Edits to a minibinder against V-type ATP synthase subunit F

The target is V-type ATP synthase subunit F from Thermoproteota.

Target sequence: MPASGSQYNTIFKSIWLRGLSRDHSLSEKRIAVIADEYVATAFKIIGVESYVVKNAGEAALKLRELLKREDIGIIFVASEFFDSKEVEDIVKLAKREKPEILVSKLPTPRNPGKPIDMRKKLLQALGIG

Starting binder sequence: EENRFDIEALAVAMYFSGDSPEEIVKIKRRAKGKSPEKLERVFEILVSSRGPFSFEEIQEMLD

In silico complex, binder last:
């Protein structure tokens, strides 16, 4: 992931630029997540609408359903399902027919078992370095 | 409420950084009432750095 100025950063910039533009239609929209039980439950806990799917076929079906909603601006699909042909085909269709809805891969979660001295990095970002 | 989208985007960014749901819930409560510009700033830091971040670290960014 240190590939840096990658598609990863572009996806996050797109999310923020939509909020930054203060487009009122986007400010009224919701974020939805399609993932396995573990990840979807985590997002339910933090208050983000999420849906449990067991495989790429179910993910594709749920994605089709969510693309019909008018109150969703962003749909994240967990990487193990996003990289499937079934979901890839729907994402291509969505880009043509529903450009107002961003469908994006849910980035790989950072490894929670590897502590990193992020306090030092954050202090550097805030003005020491 | 007024900045709901920005708060949800921040929570998603924290998840991508590896923060626990407990930390994310705490930050969402503190992020209420912060300006969209401030939340954008914190979001940019989170997506450019490697986590996880503690509640205290992110609270400093919000202040």
């Amino acid at each position: 992931m240190p590939a840096s100025g990658s598609q990863y950063n572009t996806i996050f910039k797109s999310i923020w630029l939509r909020g930054l533009s203060r487009d009122h239609s986007l400010s009224e929209k919701r974020i939805a997540v399609i993932a396995d039980e573990y990840v979807a439950t985590a997002f339910k806990i933090i208050g983000v609408e999420s849906y449990v799917v067991k495989n790429a076929g179910e993910a594709a079906l749920k994605l089709r359903e969510l693309l019909k909603r008018e109150d969703i601006g962003i749909i994240f699909v967990a990487s193990e399902f996003f990289d499937s042909k079934e979901v890839e085909d729907i994402v291509k269709l969505a880009k043509r027919e529903k450009p107002e809805i961003l469908v994006s891969k849910l980035p790989t979660p950072r490894n929670p078992g590897k502590p990193i001295d992020m306090r030092k990095k954050l202090l550097q970002a805030l003005g020491i370095g | 409420e007024e900045n709901r989208f920005d708060i949800e985007a921040l929570a998603v960014a924290m998840y991508f950084s590896g923060d626990s749901p407990e930390e994310i819930v705490k930050i969402k409560r503190r992020a209420k009432g912060k300006s969209p510009e401030k939340l954008e700033r914190v979001f940019e830091i989170l997506v450019s750095s490697r986590g996880p971040f503690s509640f205290e670290e992110i609270q400093e960014m919000l202040d």

Every structure and outcome here is a computed prediction, and none has been measured in a laboratory.

The first candidate edits binder Ala9 to Thr, in helix 1, where the alanine rests against target Trp16. Predicted binding is reduced relative to the parent, meaning the best design so far, which is replaced only when a candidate improves on it. No reliable pose emerges, but a hydroxyl may be unwelcome beside this nonpolar surface.

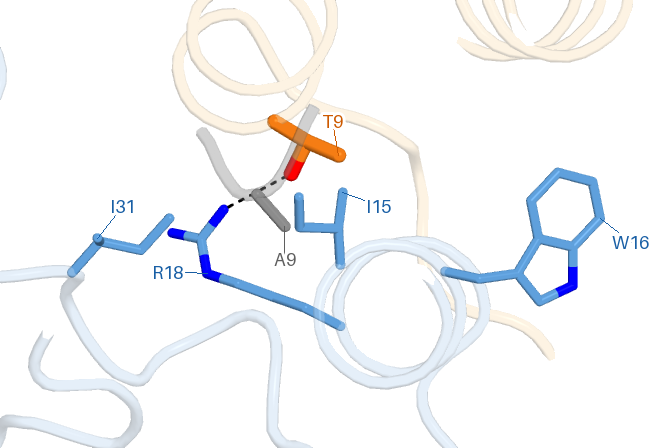
Binder Ala9 to Thr near target Trp16 and Ile31, with the old side chain gray, the new one orange and target residues blue. These views use one predicted model apiece and draw its polar contacts as dashes; some don't hold up in repeat predictions, and the text doesn't count them.

Binder Gly51, a loop residue without a consistent target contact, is changed to Glu. Predicted binding is essentially unchanged. The binder's placement is uncertain, so no role can be assigned to the new carboxylate.

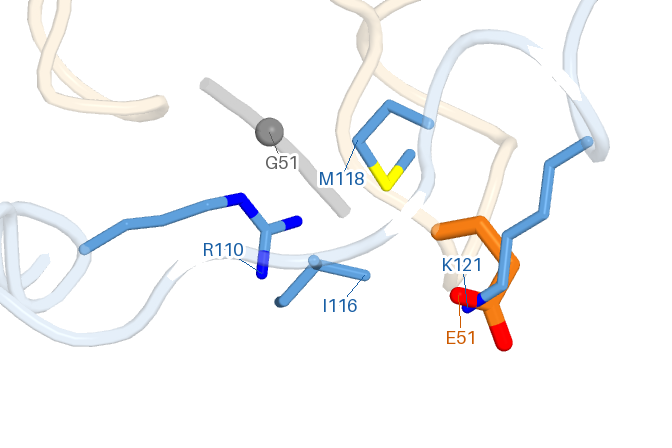
Gly51 to Glu, overlaid on the parent's pose, with target Arg110 and Lys121.

The edit Leu39 to Ala shortens a residue in binder helix 3 that has no regular partner on the target. Predicted affinity falls, and the complex is not modelled with confidence. The leucine may support the binder's own fold.

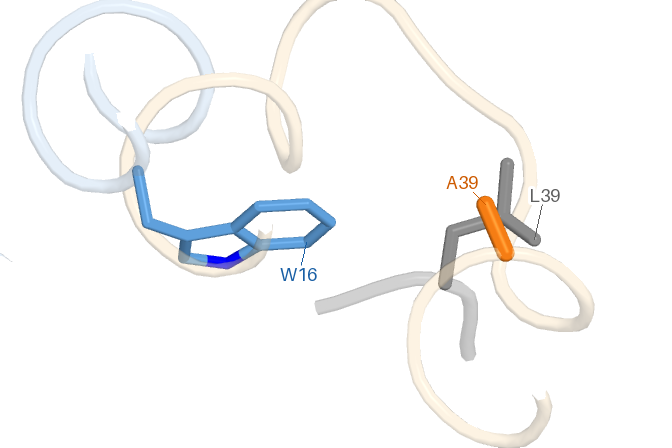
Leu39 to Ala, overlaid on the parent's pose, with target Trp16.

In the same helix, binder Glu37 grazes target Arg22 and is edited to Trp. Predicted binding is reduced. Without a dependable pose, the loss of a weak attraction to the arginine is only a possible explanation.

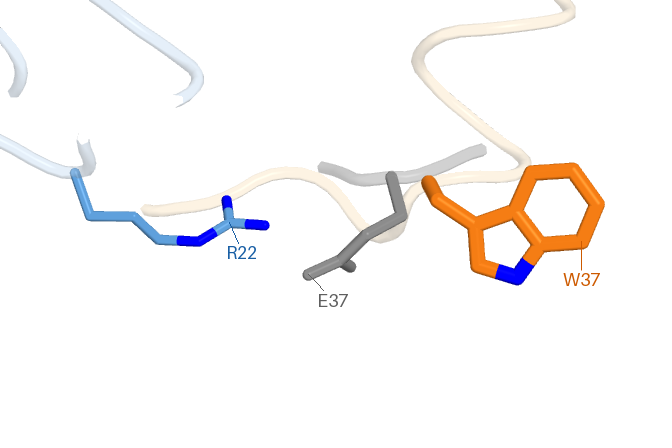
Glu37 to Trp, overlaid on the parent's pose, with target Arg22.

Another candidate changes binder Leu39, which lacks a steady target partner, to Tyr. Predicted affinity falls and the pose is uncertain. Since a smaller and a larger replacement both do worse, leucine may have the shape needed for packing within the binder.

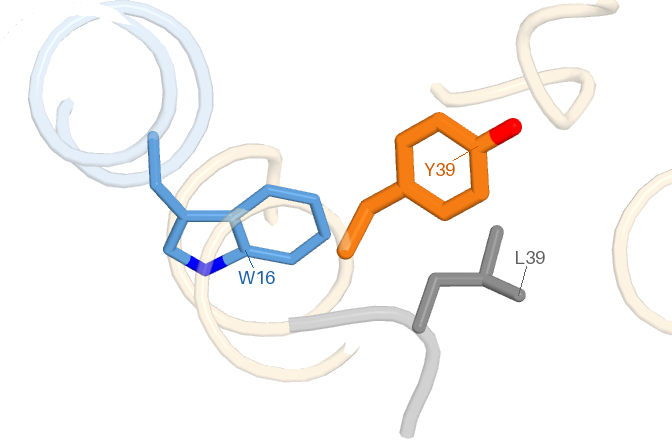
Leu39 to Tyr, overlaid on the parent's pose, with target Trp16.

Binder Phe16, in helix 1, lies against target Phe12, Phe76, Leu106 and Pro107. Editing Phe16 to Met greatly improves predicted binding, and this candidate becomes the parent. Methionine contacts target Tyr8, Phe12, Leu106 and Pro107. The binder shifts, bringing its Glu8 against target Val48 and its Val47 against target Asn9, while its Phe5 leaves target Gly19. A flexible nonpolar chain probably fits this hydrophobic patch more easily than a rigid ring.

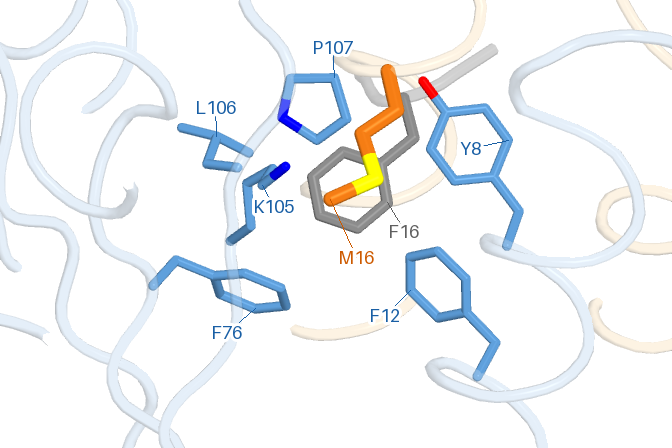
Phe16 to Met among target Tyr8, Phe12, Phe76, Leu106 and Pro107.

Two binder edits come together, Val12 to Leu in helix 1 and Glu57 to Asp in helix 4. The valine sits against target Phe12, Phe43 and Phe76, while the glutamate only brushes target Arg119. Predicted affinity falls sharply, leaving no trustworthy pose. Crowding of the aromatic cluster by leucine is plausible, although the effects of the two edits cannot be separated.

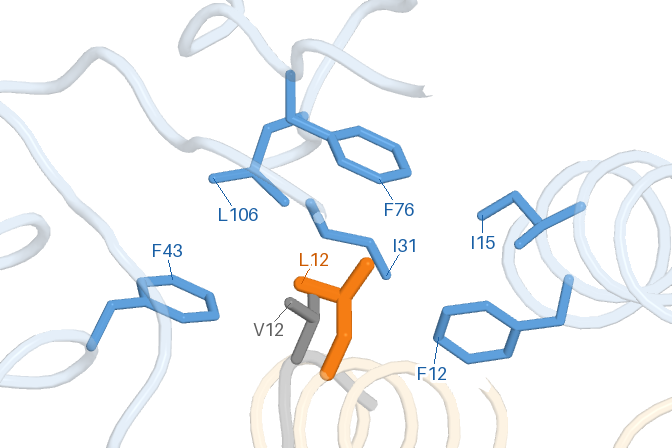
Val12 to Leu among target Phe12, Phe43 and Phe76.

Binder Ala9, now in faint contact with target Phe12 and Ile31, is changed to Ile. Predicted binding stays about level. Isoleucine settles against target Ile31, but the pose moves, parting binder Asp6 from target Trp16 and binder Val47 from target Asn9. The gain and the losses may cancel.

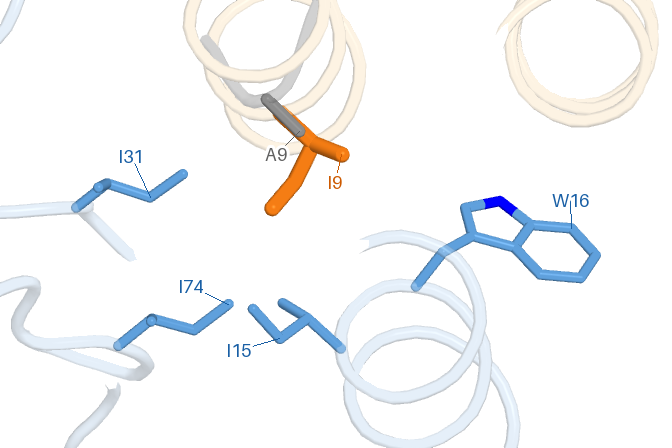
Ala9 to Ile with target Ile15, Trp16, Ile31 and Ile74.

The next candidate pairs Ala9 to Thr with Pro52 to Glu in a binder loop. The alanine skims target Phe12 and Ile31, and the proline skims target Met118. Predicted binding is reduced. Threonine meets target Ile15, and glutamate finds no lasting partner. In the shifted pose, binder Asp6 and Glu40 lose target Trp16, and binder Phe43 loses target Phe12. The result resembles that of threonine alone, though the loop edit may contribute.

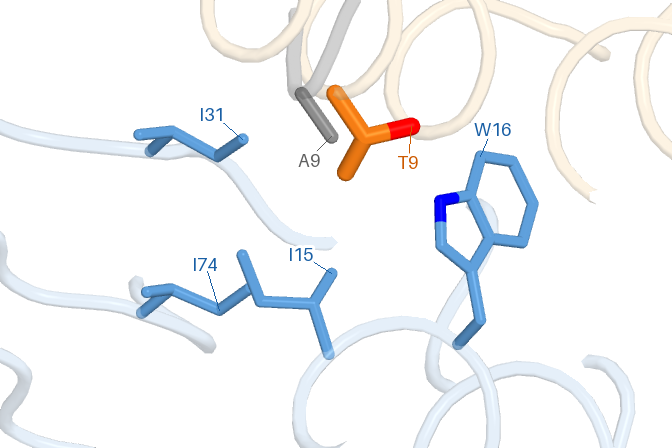
Ala9 to Thr with target Ile15, Trp16, Ile31 and Ile74.

Binder Glu8, in helix 1, forms a salt bridge with target Arg30 and a hydrogen bond to the backbone of target Ile31, and lies against both residues and target Val48. With Glu8 edited to Val, predicted affinity drops steeply and the binder cannot be placed reliably. Valine can make neither polar interaction, which probably accounts for the loss.

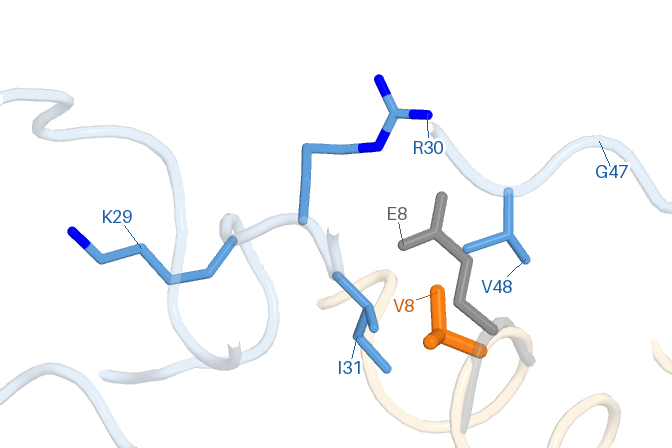
Glu8 to Val, overlaid on the parent's pose, with target Arg30, Ile31 and Val48.

Ile24 to Phe in binder helix 2 is combined with Phe43 to Val in helix 3. The isoleucine contacts target Ile46, and the original phenylalanine contacts target Phe12 and Trp16. Predicted binding is greatly reduced, with no well-defined pose. Added bulk at one site, lost aromatic packing at the other, or both could be responsible.

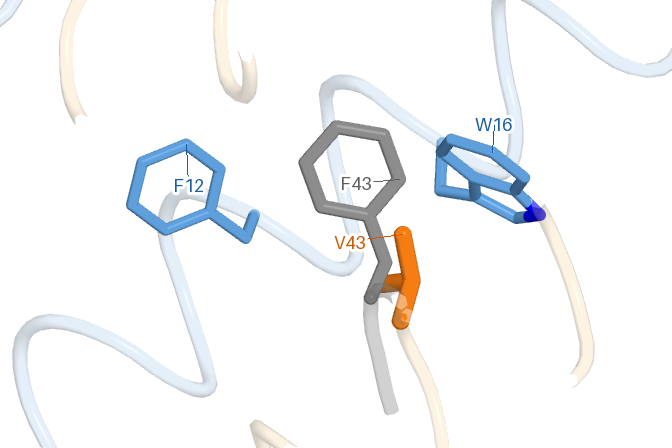
Binder Phe43 to Val, overlaid on the parent's pose, with target Phe12 and Trp16.

Binder Arg50, a loop residue hydrogen-bonded to target Ser4, is edited to Tyr. There is no clear change in predicted binding. Tyrosine rests on target Asn9 and forms hydrogen bonds to it and to the backbone of target Gly5. The accompanying shift may offset these gains, since binder Asp6, Met16 and Phe43 lose target Trp16, Tyr8 and Phe12, respectively.

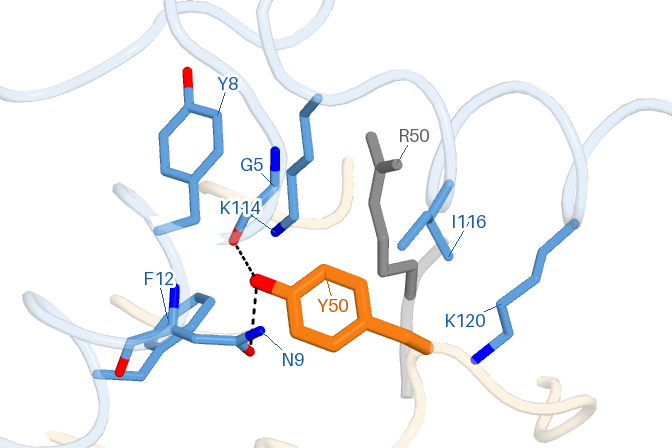
Arg50 to Tyr, with the parent overlaid on the new pose, near target Gly5 and Asn9.

Glu40 to Arg reverses the charge of a residue in binder helix 3 that lies against target Trp16 and Leu20. Predicted affinity rises, and the edit is carried forward. The pose adjusts and arginine keeps only the tryptophan contact, so added packing does not explain the gain. A positive side chain may be a better neighbor for the electron-rich indole ring.

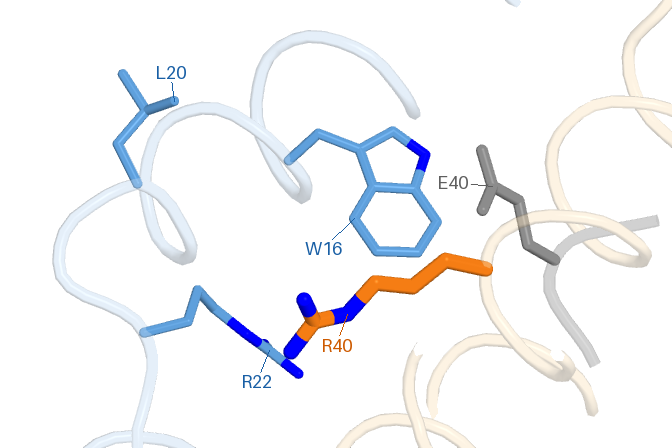
Glu40 to Arg with target Trp16, Leu20 and Arg22.

Lys28 to Glu reverses a charge in binder helix 2, where lysine makes a hydrogen bond to the backbone of target Ile46. Predicted binding is much reduced. Glutamate still touches that isoleucine in a shifted pose, but the bond is gone. The likely cause is that a carboxylate cannot donate a hydrogen bond to a backbone carbonyl.

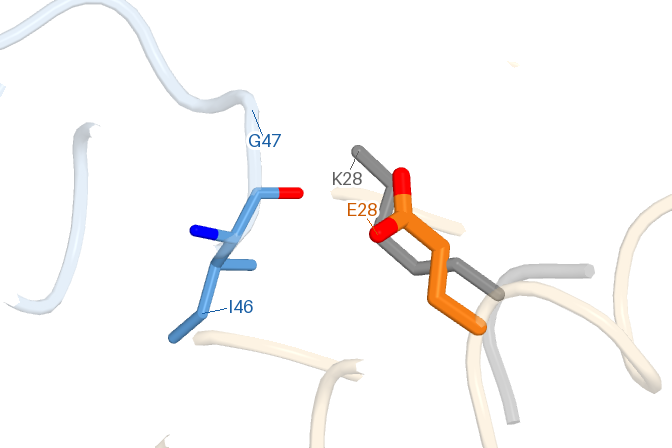
Lys28 to Glu with target Ile46 and Gly47.

Binder Arg40, which leans on target Trp16, is changed to Phe. Predicted affinity falls, even though the ring reaches both target Trp16 and Leu20 as the binder moves. Arginine's advantage therefore seems to lie in its charge or hydrogen-bond donors more than in nonpolar contact.

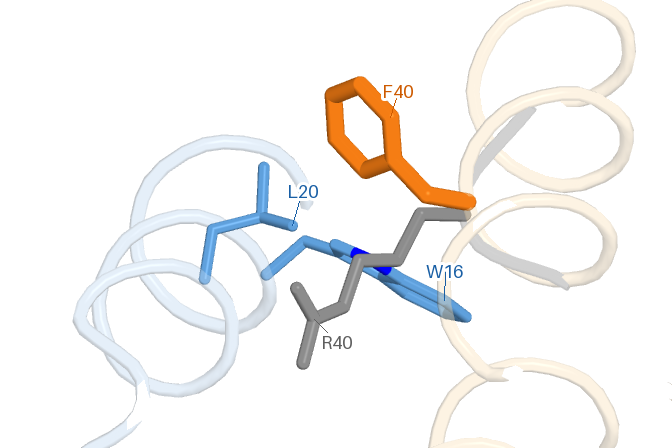
Arg40 to Phe, with the parent overlaid on the new pose, near target Trp16 and Leu20.

Binder Val12, which in this parent contacts target Phe76, is edited to Ala. A large fall in predicted affinity follows. Alanine scarcely reaches target Phe43 and Phe76, and a shift that brings binder Tyr15 onto target Ala42 does not compensate. A single methyl group probably leaves the hydrophobic site underfilled.

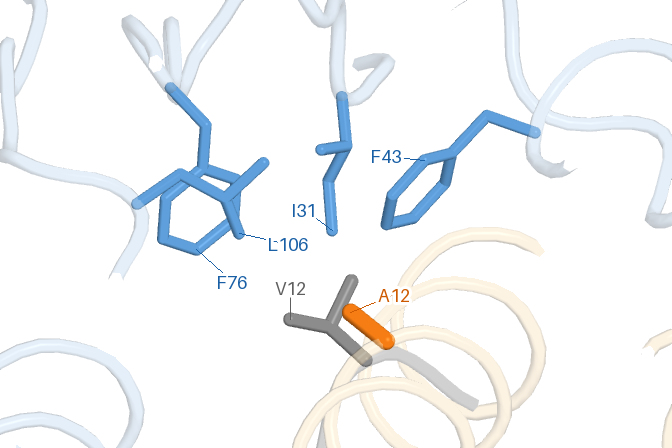
Val12 to Ala with target Ile31, Phe43, Phe76 and Leu106.

In helix 1, binder Phe5 lies among target Leu26, Ser27, Lys29, Ile31 and Ile74. Editing Phe5 to Met leaves predicted binding about the same. Methionine keeps these partners, adds target Leu20 and Gly73, and forms a backbone-to-backbone hydrogen bond with target Ser27. In the altered pose, binder Arg4 and Asp6 also bond to that serine, and binder Val12 meets target Ile31. The contacts do not explain why these additions bring no benefit.

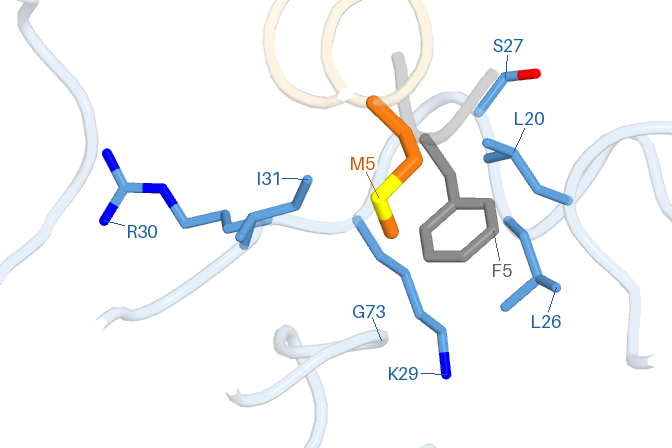
Phe5 to Met with target Leu20, Leu26, Ser27 and Ile31.

Ser17 to Gln in binder helix 1 is paired with Glu44 to Lys in helix 3. The serine lightly touches target Tyr8, and the glutamate has no persistent target contact. Predicted binding is improved, and both edits pass into the parent. Glutamine still only brushes the tyrosine and lysine gains no steady partner, so the contacts offer no explanation, and neither edit can be credited alone.

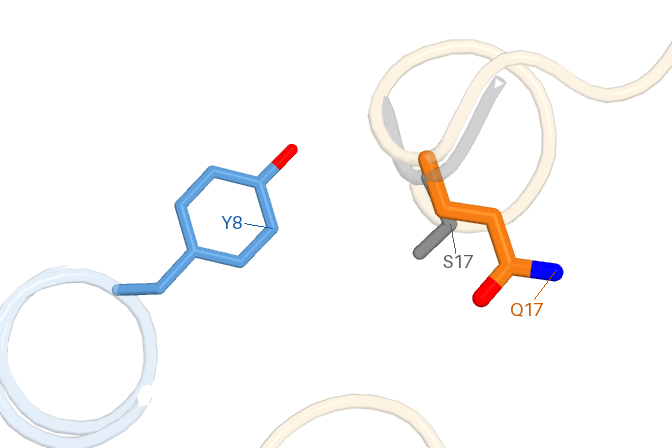
Ser17 to Gln beside target Tyr8.

Binder Ala9, here just within reach of target Ile31, is edited to Met. Predicted affinity holds roughly steady. Methionine contacts target Phe12, Ile31 and Ile74, while binder Val25 loses target Ile46. As with isoleucine, the site appears to accept a larger nonpolar side chain without rewarding it.

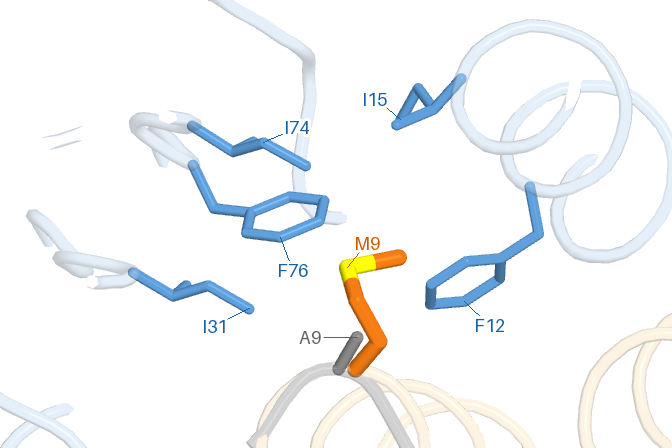
Ala9 to Met, with the parent overlaid on the new pose, near target Phe12, Ile31 and Ile74.

The best design carries Phe16 to Met, Ser17 to Gln, Glu40 to Arg and Glu44 to Lys. Its predicted binding is greatly improved over the start, and its interface is modelled with confidence.

Final binder sequence: EENRFDIEALAVAMYMQGDSPEEIVKIKRRAKGKSPEKLRRVFKILVSSRGPFSFEEIQEMLD

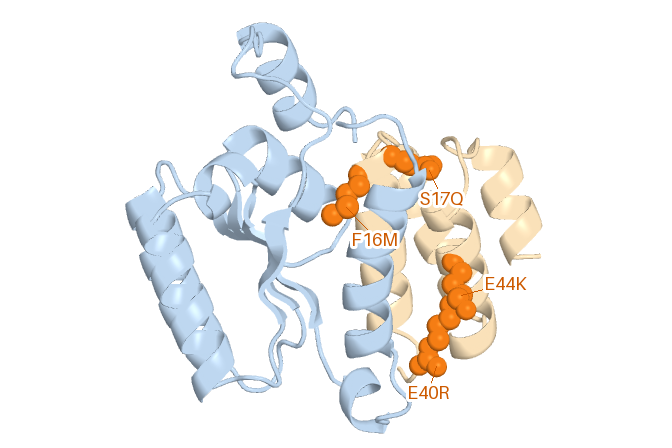
The final complex, with the target pale blue, the binder pale orange and the side chains that differ from the start as orange spheres.

The predictions favor a binder that covers this target's hydrophobic surface with well-fitted nonpolar side chains. In helix 1, binder Met16 does much better than phenylalanine against target Phe12, Leu106 and Pro107, binder Val12 supplies needed bulk at target Phe76, and position 5 accepts Phe or Met. Binder Pro21, Ile24 and Val25 cover the patch around target Ile46, while binder Phe43 and Val47 meet target Phe12, although none of these is tested alone.

Polar side chains complete the fit. The favored binder has Glu8 to accept a hydrogen bond from the backbone of target Ile31, Lys28 to donate one to the backbone of target Ile46, and Arg40, which in the final model bonds to the backbone of target Leu20. Binder Gln17 and Lys44 are supported only as a pair.

In the binder, the predictions argue against removing those hydrogen-bonding groups, shrinking Val12, placing threonine at position 9, or replacing Leu39 with Ala or Tyr. Leu12, Phe24 and Val43 are suspect, but appear only in paired edits. Extra contacts at positions 5, 9 and 50 bring no clear predicted gain, so the fit and chemistry of a contact seem to matter more than the number made.